# Fitting a minibinder to an ECF sigma factor

A helical surface that mixes greasy side chains with charged ones poses a chemical problem. A binder has to cover the hydrocarbon while leaving each nearby polar group with either a partner or access to water. The surface here belongs to an ECF-subfamily RNA polymerase sigma-70 factor from Bacteroidota, and the binder is a 72-residue miniprotein.

Target sequence: MEDKLEDAFIRQINQNIGIAHKVCNLYFNDSQDREDLIQEMLYQLWRGYPGFQGNAKFSTWMYKVCLNTALTNLRRSKRTKSESISDAHNQIPDESTGEQERDISMLHKLLDKLSPLNKSIVLLYLEDLQYDEISGITGLSRANISVRLVRIKNELRKFKQHNL

Starting binder: NDDEADWLLQYFKLLLFILPDDDDDDDGDDAREEIRDLFRPIFKRLKERGNEELLEELVAIYDEFMRRRRRR

Folding the sequences together gives this model.
């Protein structure tokens, strides 16, 4: 009986693992930090899976668990002194050559303009979740989400124009 | 599974999000050229890595965006 639950969980994870990667890429630049976060996400998903009743899509539930896990991790890192080495790296110019490193650095600079909550909203919107789904994940009203998306778009557009 | 390839696709989606969606023809020409300039290096990178699934997703997003611009 428990083997059937584990098998169903593994199948859902394999079909949806891209969600965990998308969330990790949104919040963390370092590959070691992303790997650590993915393991924590899988643990939280496993713990919560017996309580998942199927009232929503697995993918929608997985976004909620992964985003909550990431946000909790970010709060802990800031309290324990995240070393700020990553912040120093972000302020130090990327000495990498080629257009590939410039594109990656630009993505990080754009993301740095957003609060962690606003990053969640942008991700969910770009992945074509409906406003009702985004509302259920974030706890924000549909109107609040709409206003935030407009504000975010304008802010990022201004930033790109002034710094690129 | 290539984390860098996922990053590049997220980057492309974000840049499309912030571009103006003005219906003006003048803005449409500038946006179209900017989209093409953004698409090419990302497409090249994904193709070099052989990540066919992410490449197909990139092309689908690009084609949808360009089709949307033609409706005018």

All structures and binding effects described here are computed, and none has been measured. Each variant is built on the running best and compared with it. Swaps always refer to binder residues.

## The hydrophobic pocket and the acidic edge

The variant combining D6Q, F17V and R45W is predicted to bind the target worse. In the starting design, Asp6 of helix 1 only grazes the target's His21 and Asn25. Phe17, further along, sits in a pocket formed by the target's Tyr125, Leu126, Leu149 and Lys153, while Arg45 of helix 2 lies against the target's Gln100.

The variant yields no reliable model of the complex, so its contacts cannot be read. Valine may underfill the pocket, but any of the three swaps could be responsible. The starting design stays.

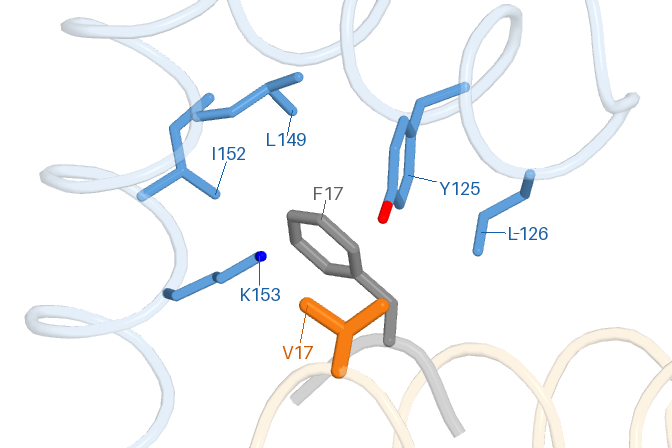
F17V beside target Tyr125, Leu126, Leu149, Ile152 and Lys153, with the old side chain gray, the new one orange and target residues blue. Dashes in these pictures mark polar contacts in a single prediction; the description keeps to bonds found in a majority of the models.

The predicted outcome of P41R for engagement of the target is a large improvement. Pro41, in helix 2, hardly reaches the target's Asp103. Arginine lies along the target's Glu99 and forms salt bridges to both Glu99 and Asp103, and the binder's Leu8 gains contact with the target's Gln100.

A long, positive side chain plausibly suits this acidic edge, and removing a proline may also steady the helix. P41R is carried forward in the new running best.

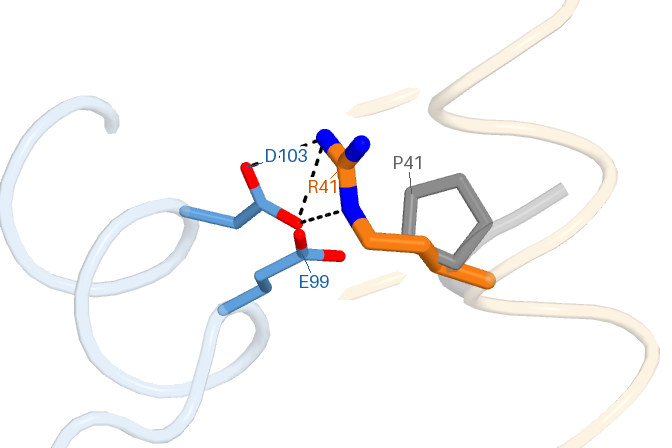
P41R with target Glu99 and Asp103.

Probably, F17Y leaves the binder holding the target just as tightly in the model. Tyrosine keeps the ring's contacts with the target's Tyr125, Leu126 and Lys153, and trades nonpolar contact with Leu149 for a hydrogen bond to that residue's backbone. The binder's Glu4 also gains a hydrogen bond to the target's Ser96. The new bonding may simply repay the cost of taking a hydroxyl out of water. Phe17 stays.

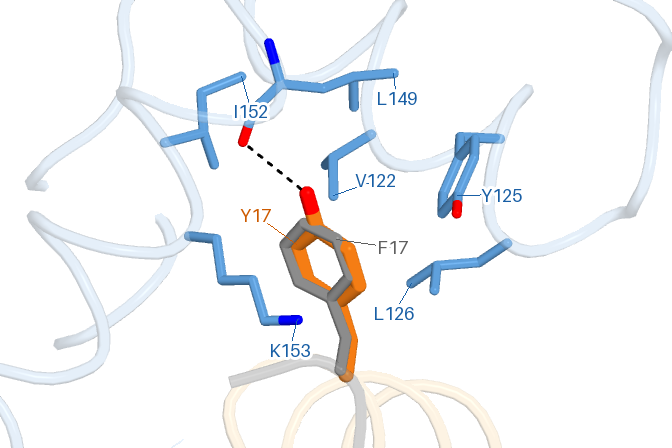
F17Y among target Val122, Tyr125, Leu126, Leu149, Ile152 and Lys153.

The F17H variant is predicted to bind worse. Of phenylalanine's partners on the target, histidine keeps only Tyr125, and the binder's Trp7 loses contact with the target's Ile104. Taken with the tyrosine result, this suggests that the pocket prefers a larger, greasier ring than imidazole. The swap is dropped.

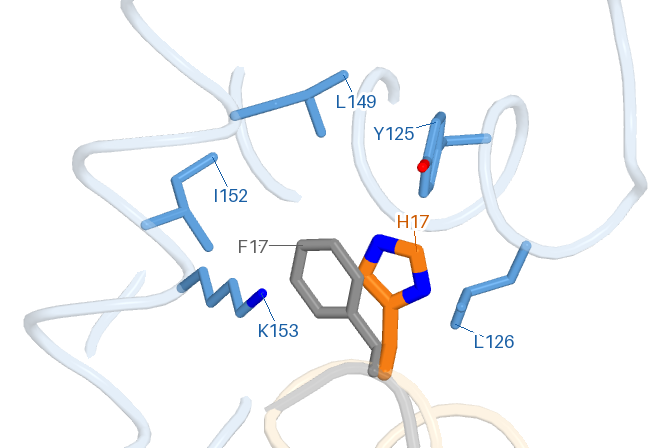
F17H with target Tyr125, Leu126, Leu149, Ile152 and Lys153.

## Charge pairs and the face of helix 1

The computed outcome of Y11F, K13A and E34K together is a large loss. In the running best, Tyr11 rests against the target's Asp103, Met106 and Leu107. Lys13 touches the target's Leu126 and pairs with its Glu127, and Glu34, in helix 2, pairs with its Lys160.

No trustworthy pose emerges for the variant. The swaps remove the binder's side of both salt bridges and put a positive charge where it could face Lys160, a plausible explanation that this combination cannot confirm. None is kept.

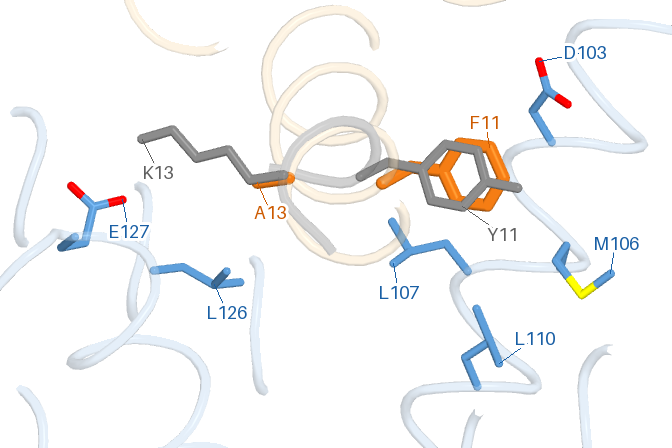
Y11F and K13A with target Asp103, Met106, Leu107, Leu110, Leu126 and Glu127.

E34W probably leaves the binder gripping the target less tightly, according to the model. Tryptophan lies against the target's Lys160 but cannot offer the salt bridge that glutamate makes. The binder's Trp7 also loses the target's Ile104. Contact with the lysine appears to be a poor substitute for matching its charge, and Glu34 stays.

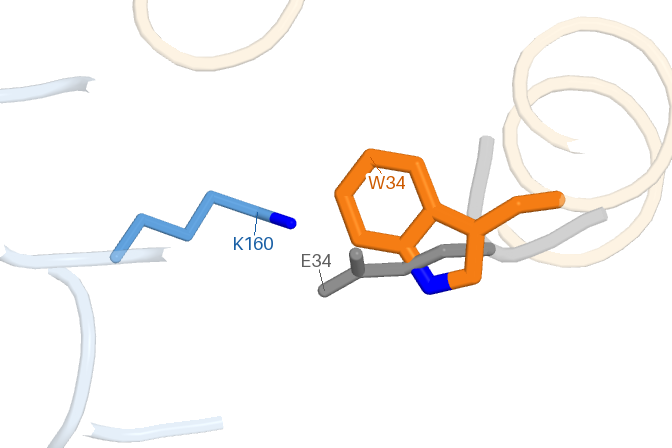
E34W beside target Lys160.

The E34T variant is expected to bind worse. Short, neutral threonine makes no lasting contact with the target, so the bridge to its Lys160 disappears, as does the contact between the binder's Arg45 and the target's Gln100. With both a large and a small neutral residue faring worse, the negative charge is the likely asset at position 34. The swap is dropped.

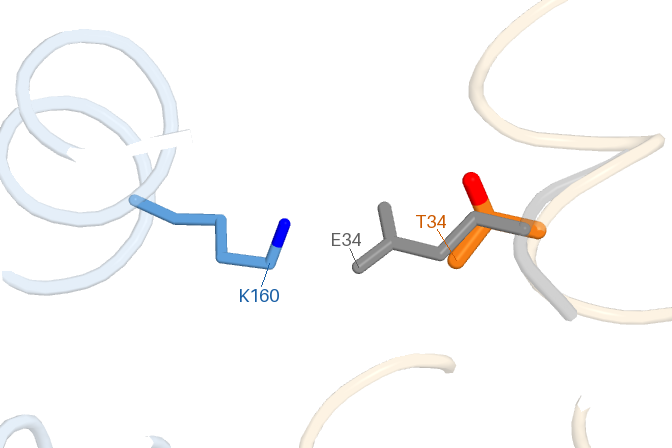
E34T and target Lys160.

For engagement of the target, the predicted outcome of Y11H is a loss. Histidine keeps tyrosine's contacts with the target's Asp103, Met106 and Leu107 and adds a hydrogen bond to the Asp103 backbone. The binder's Glu4 also bonds to the target's Gln100.

These contacts do not explain the result. One possibility is that a polar ring is costly to bury beside methionine and leucine. Tyr11 stays.

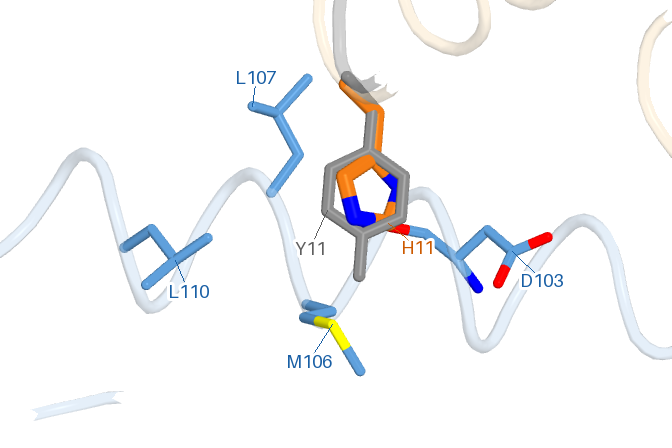
Y11H with target Asp103, Met106, Leu107 and Leu110.

## Where both helices meet the target

L38W probably leaves the binder less tightly bound in the model. Like the leucine it replaces in helix 2, tryptophan touches the target's Asp103. Around it, however, the binder's Leu8, Tyr11 and Arg41 lose nonpolar contact with the target's Gln100, Asp103 and Glu99, respectively. The bulky indole may be wedging its neighbours away from the surface. The swap is dropped.

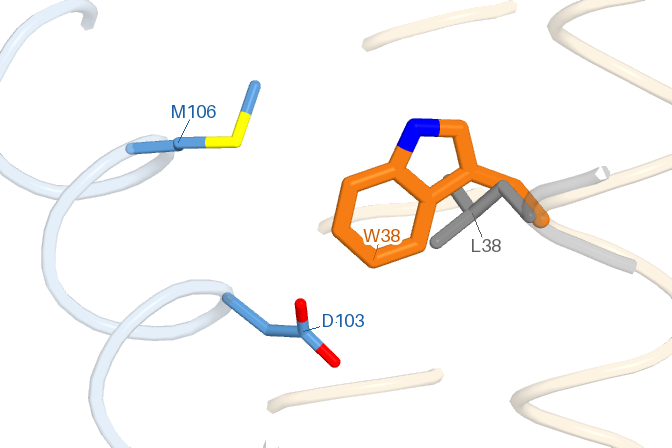
L38W beside target Asp103 and Met106.

The I18T variant is predicted to bind worse. Ile18, at the end of helix 1, nestles against the target's Leu156, Arg157 and Lys160. Threonine keeps Leu156 and makes a backbone hydrogen bond to Arg157, but gives up the other packing. Elsewhere, the binder's Phe17 gains the target's Ile152 while Trp7 loses Ile104.

Threonine's hydroxyl is probably a poor match for leucine and the hydrocarbon stems of arginine and lysine. Ile18 stays.

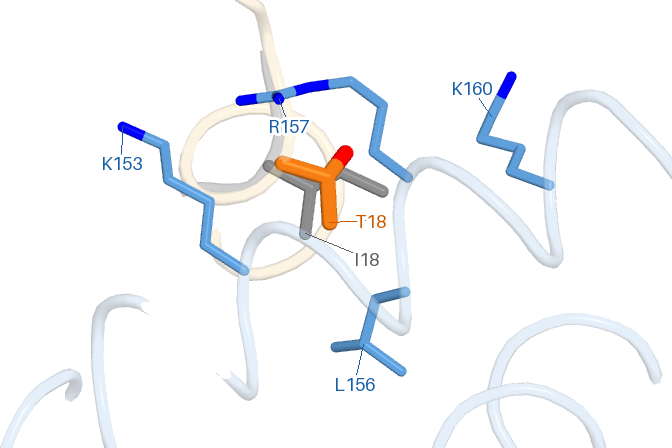
I18T with target Lys153, Leu156, Arg157 and Lys160.

The modelled outcome of W7E, Y11A and I18V together is essentially no change in binding. Glutamate keeps Trp7's contacts with the target's Asn25, Ile104 and Leu107, forms a hydrogen bond with His108 where tryptophan only leaned on it, and pairs with Arg34. Alanine only skims Tyr11's former partners, and valine keeps the target's Leu156 and Arg157 but loses Lys160. The binder's Gln10 and Leu14 gain contact with the target's Leu107.

Gains and losses may be cancelling, so no single swap can be called neutral from this variant. The running best is unchanged.

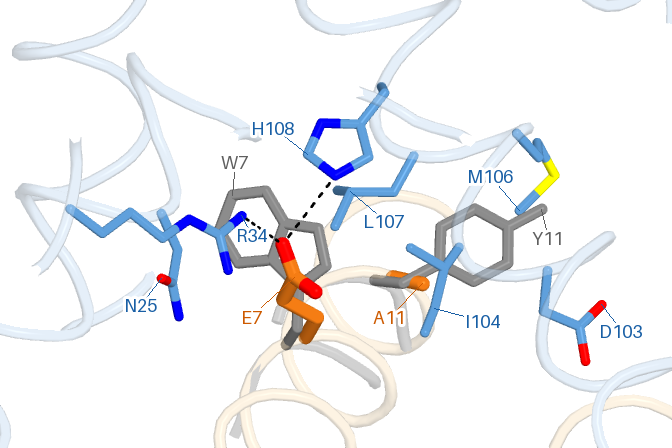
W7E and Y11A with target Asn25, Arg34, Asp103, Ile104, Met106, Leu107 and His108.

Probably, L38R leaves the binder holding the target less tightly in the prediction. Arginine replaces leucine's nonpolar contact with the target's Asp103 by a salt bridge, so the contacts alone do not account for the loss. The binder's Arg41 already pairs with that aspartate, and another cation nearby may add more repulsion than attraction. As with tryptophan, a larger side chain may also fit poorly here. Leu38 stays.

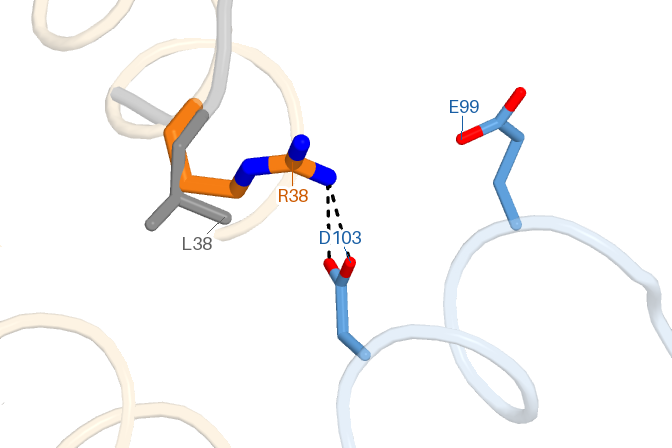
L38R with target Glu99 and Asp103.

## The front of helix 1 and its neighbours

The W7Q variant is predicted to bind far better. Glutamine preserves tryptophan's contacts with the target's Asn25, Ile104 and Leu107, and turns simple contact with His108 into a hydrogen bond.

This partly polar site seems to suit a slim side chain with a hydrocarbon stem and a polar tip. Glutamate made a similar bond, but its charge and accompanying swaps prevent a clean comparison. W7Q joins P41R in the running best.

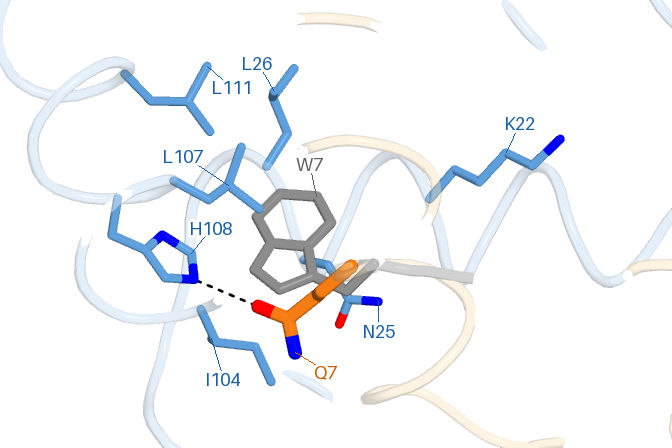
W7Q among target Lys22, Asn25, Leu26, Ile104, Leu107, His108 and Leu111.

The predicted outcome of Q10L, D22Y and R45F together is an improvement. Gln10 touches the target's Leu107 and hydrogen-bonds to the backbone of its Lys22. Leucine gives up that bond but reaches across the target's Leu107, Leu123 and Leu126. Loop position 22 has no settled target contact before or after, and Phe45 keeps Arg45's contact with the target's Gln100 without the hydrogen bond.

The binder's Asp3 gains a hydrogen bond to the target's Asn25, and Asp6 settles against Lys22. The binder's Ile18 loses the target's Lys160, while its Glu57 is no longer close to the target's like-charged Glu127. Covering the leucine cluster is an appealing explanation, but no swap is isolated. All three enter the running best.

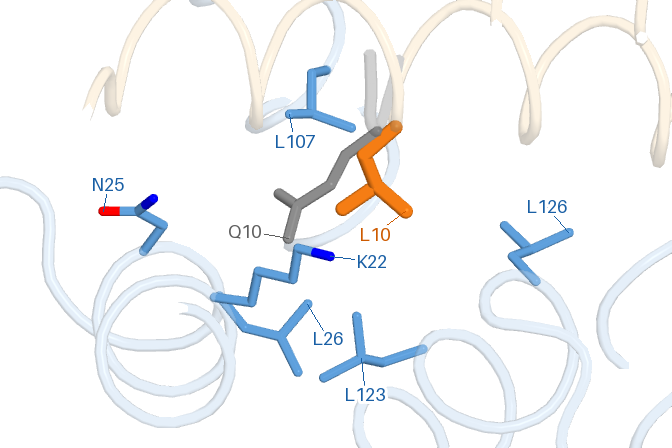
Q10L with target Lys22, Asn25, Leu26, Leu107, Leu123 and Leu126.

D6N, Y11F and G28R together probably leave modelled binding about as tight as before. Asp6 rests against the target's Lys22, whereas asparagine only brushes His21, Lys22 and Asn25. Phenylalanine reproduces Tyr11's contacts with the target's Asp103, Met106, Leu107 and Leu110, hinting that the hydroxyl is dispensable. Position 28, in helix 2, stays clear of the target. None of the swaps is kept.

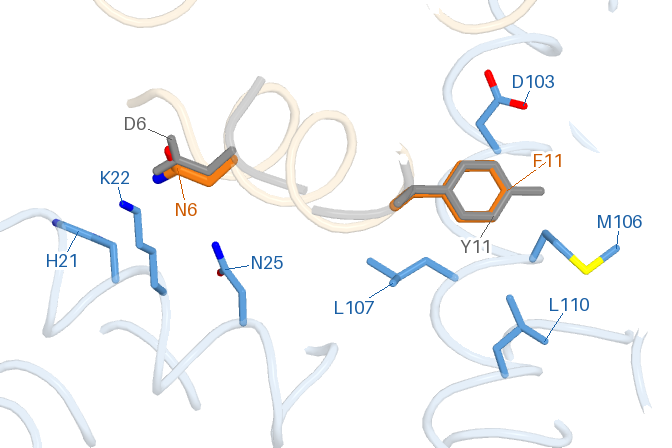
Y11F and D6N with target His21, Lys22, Asn25, Asp103, Met106, Leu107 and Leu110.

## The loop and the rim

The L15I variant is expected to bind about as well. Either isomer at this helix 1 position lies against the target's Lys160. The binder's Ile18 regains that lysine, while Leu8 and Leu38 lose the target's Asp103. The site seems to accept either branching pattern, and Leu15 stays.

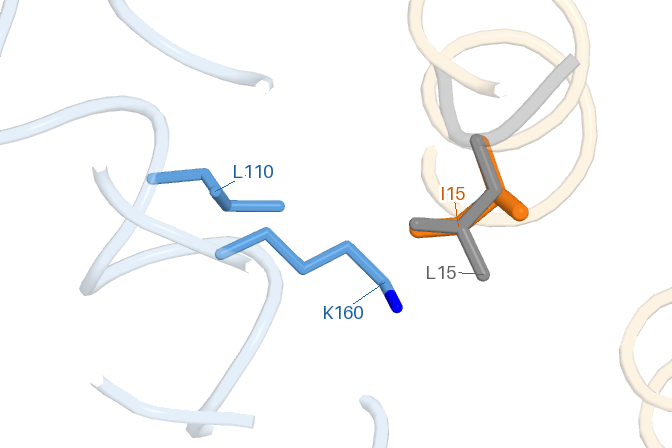
L15I beside target Leu110 and Lys160.

The computed outcome of P20S for engagement of the target is little change. In the loop after helix 1, proline grazes the target's Arg157 and serine grazes its Lys153. The binder's Asp21 gains a salt bridge to Lys153, and Tyr22 meets the target's Arg157 and hydrogen-bonds to its Gln161. In exchange, the binder's Leu19 loses its backbone bond to Arg157, and Leu8 loses the target's Asp103. The loop appears to trade one arrangement for a comparable one, and Pro20 stays.

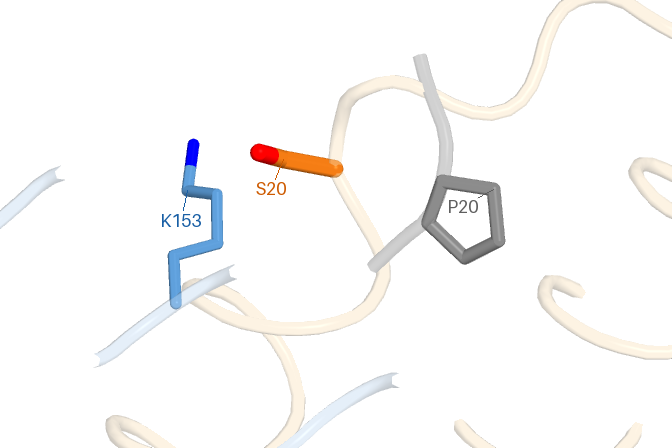
P20S near target Lys153, with the old binder superimposed on the new pose.

Probably, D6N, D30R and R32I leave predicted binding just as tight. Asparagine keeps Asp6's contact with the target's Lys22, although the binder's Asn1 stops resting against the target's His21. Positions 30 and 32, in helix 2, do not engage the target in either form, which may be why such sharp chemical changes register so little. The running best is unchanged.

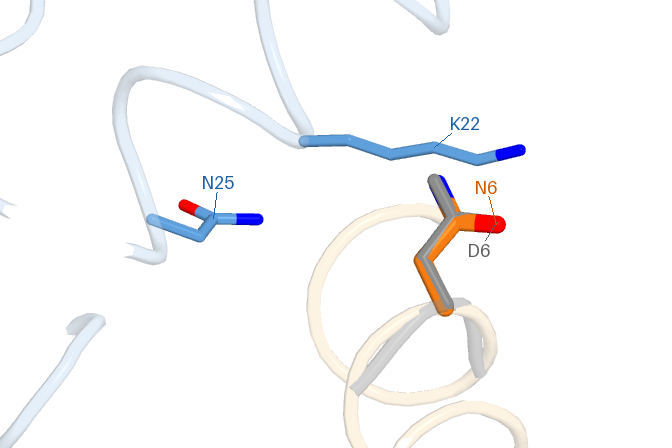
D6N with target Lys22 and Asn25.

The variant carrying I18V, D30R and V59T is predicted to bind about as well. Valine retains isoleucine's contact with the target's Leu156 and the backbone hydrogen bond to its Arg157. Position 30 and position 59, in helix 3, remain off the interface. Valine is close to threonine in shape, so this result suggests that polarity, more than size, was the trouble with I18T. These swaps are not kept.

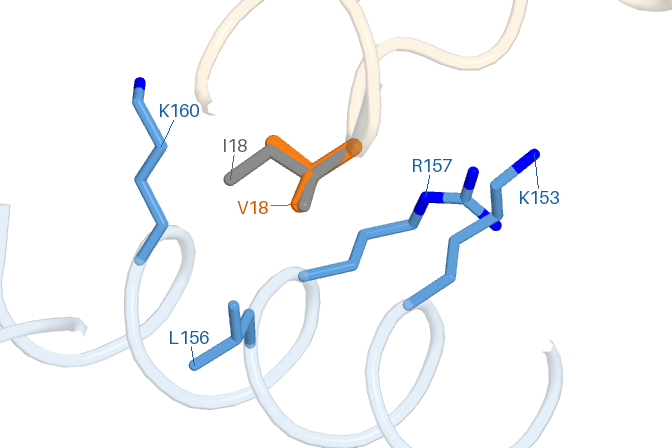
I18V with target Lys153, Leu156, Arg157 and Lys160.

## What this target wants

The best design overall carries W7Q, Q10L, D22Y, P41R and R45F. It is predicted to bind far better than the starting design, and its interface is modelled with confidence.

Final binder: NDDEADQLLLYFKLLLFILPDYDDDDDGDDAREEIRDLFRRIFKFLKERGNEELLEELVAIYDEFMRRRRRR

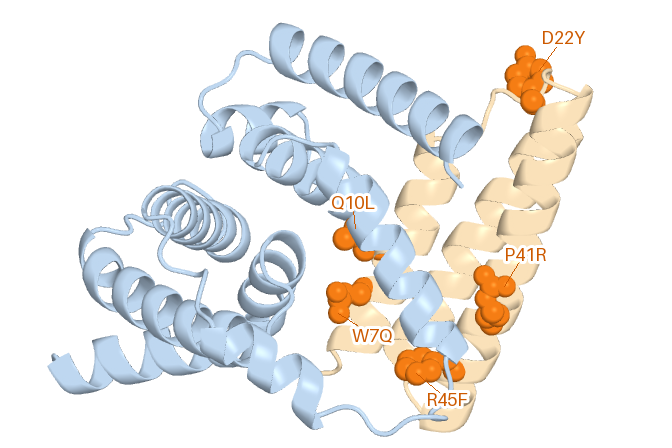
The whole final complex, with the target pale blue, the binder pale orange and side chains that differ from the start as orange spheres.

The predictions favor a hydrophobic face on helix 1. The binder's Leu10, Tyr11 and Leu14 cover the target's leucine-rich surface, including Leu107, Leu110, Leu123 and Leu126. Position 17 does best with phenylalanine or tyrosine in the pocket by the target's Tyr125 and Leu149, and position 18 with isoleucine or valine against its Leu156.

Around that face, they favor well-placed polar groups. The clearest single gains come from the binder's Gln7, bonded to the target's His108, and Arg41, at the acidic edge formed by the target's Glu99 and Asp103. An acid at binder position 34 is preferred opposite the target's Lys160. The binder's Lys13 and Asp21 also pair with the target's Glu127 and Arg157, though neither is tested alone.

The predictions argue against histidine at binder positions 11 and 17, threonine at 18, loss of the charge at 34, and tryptophan or arginine in place of Leu38. A new hydrogen bond or salt bridge is not enough in itself: the modelled gains come where the whole side chain appears to suit its surroundings.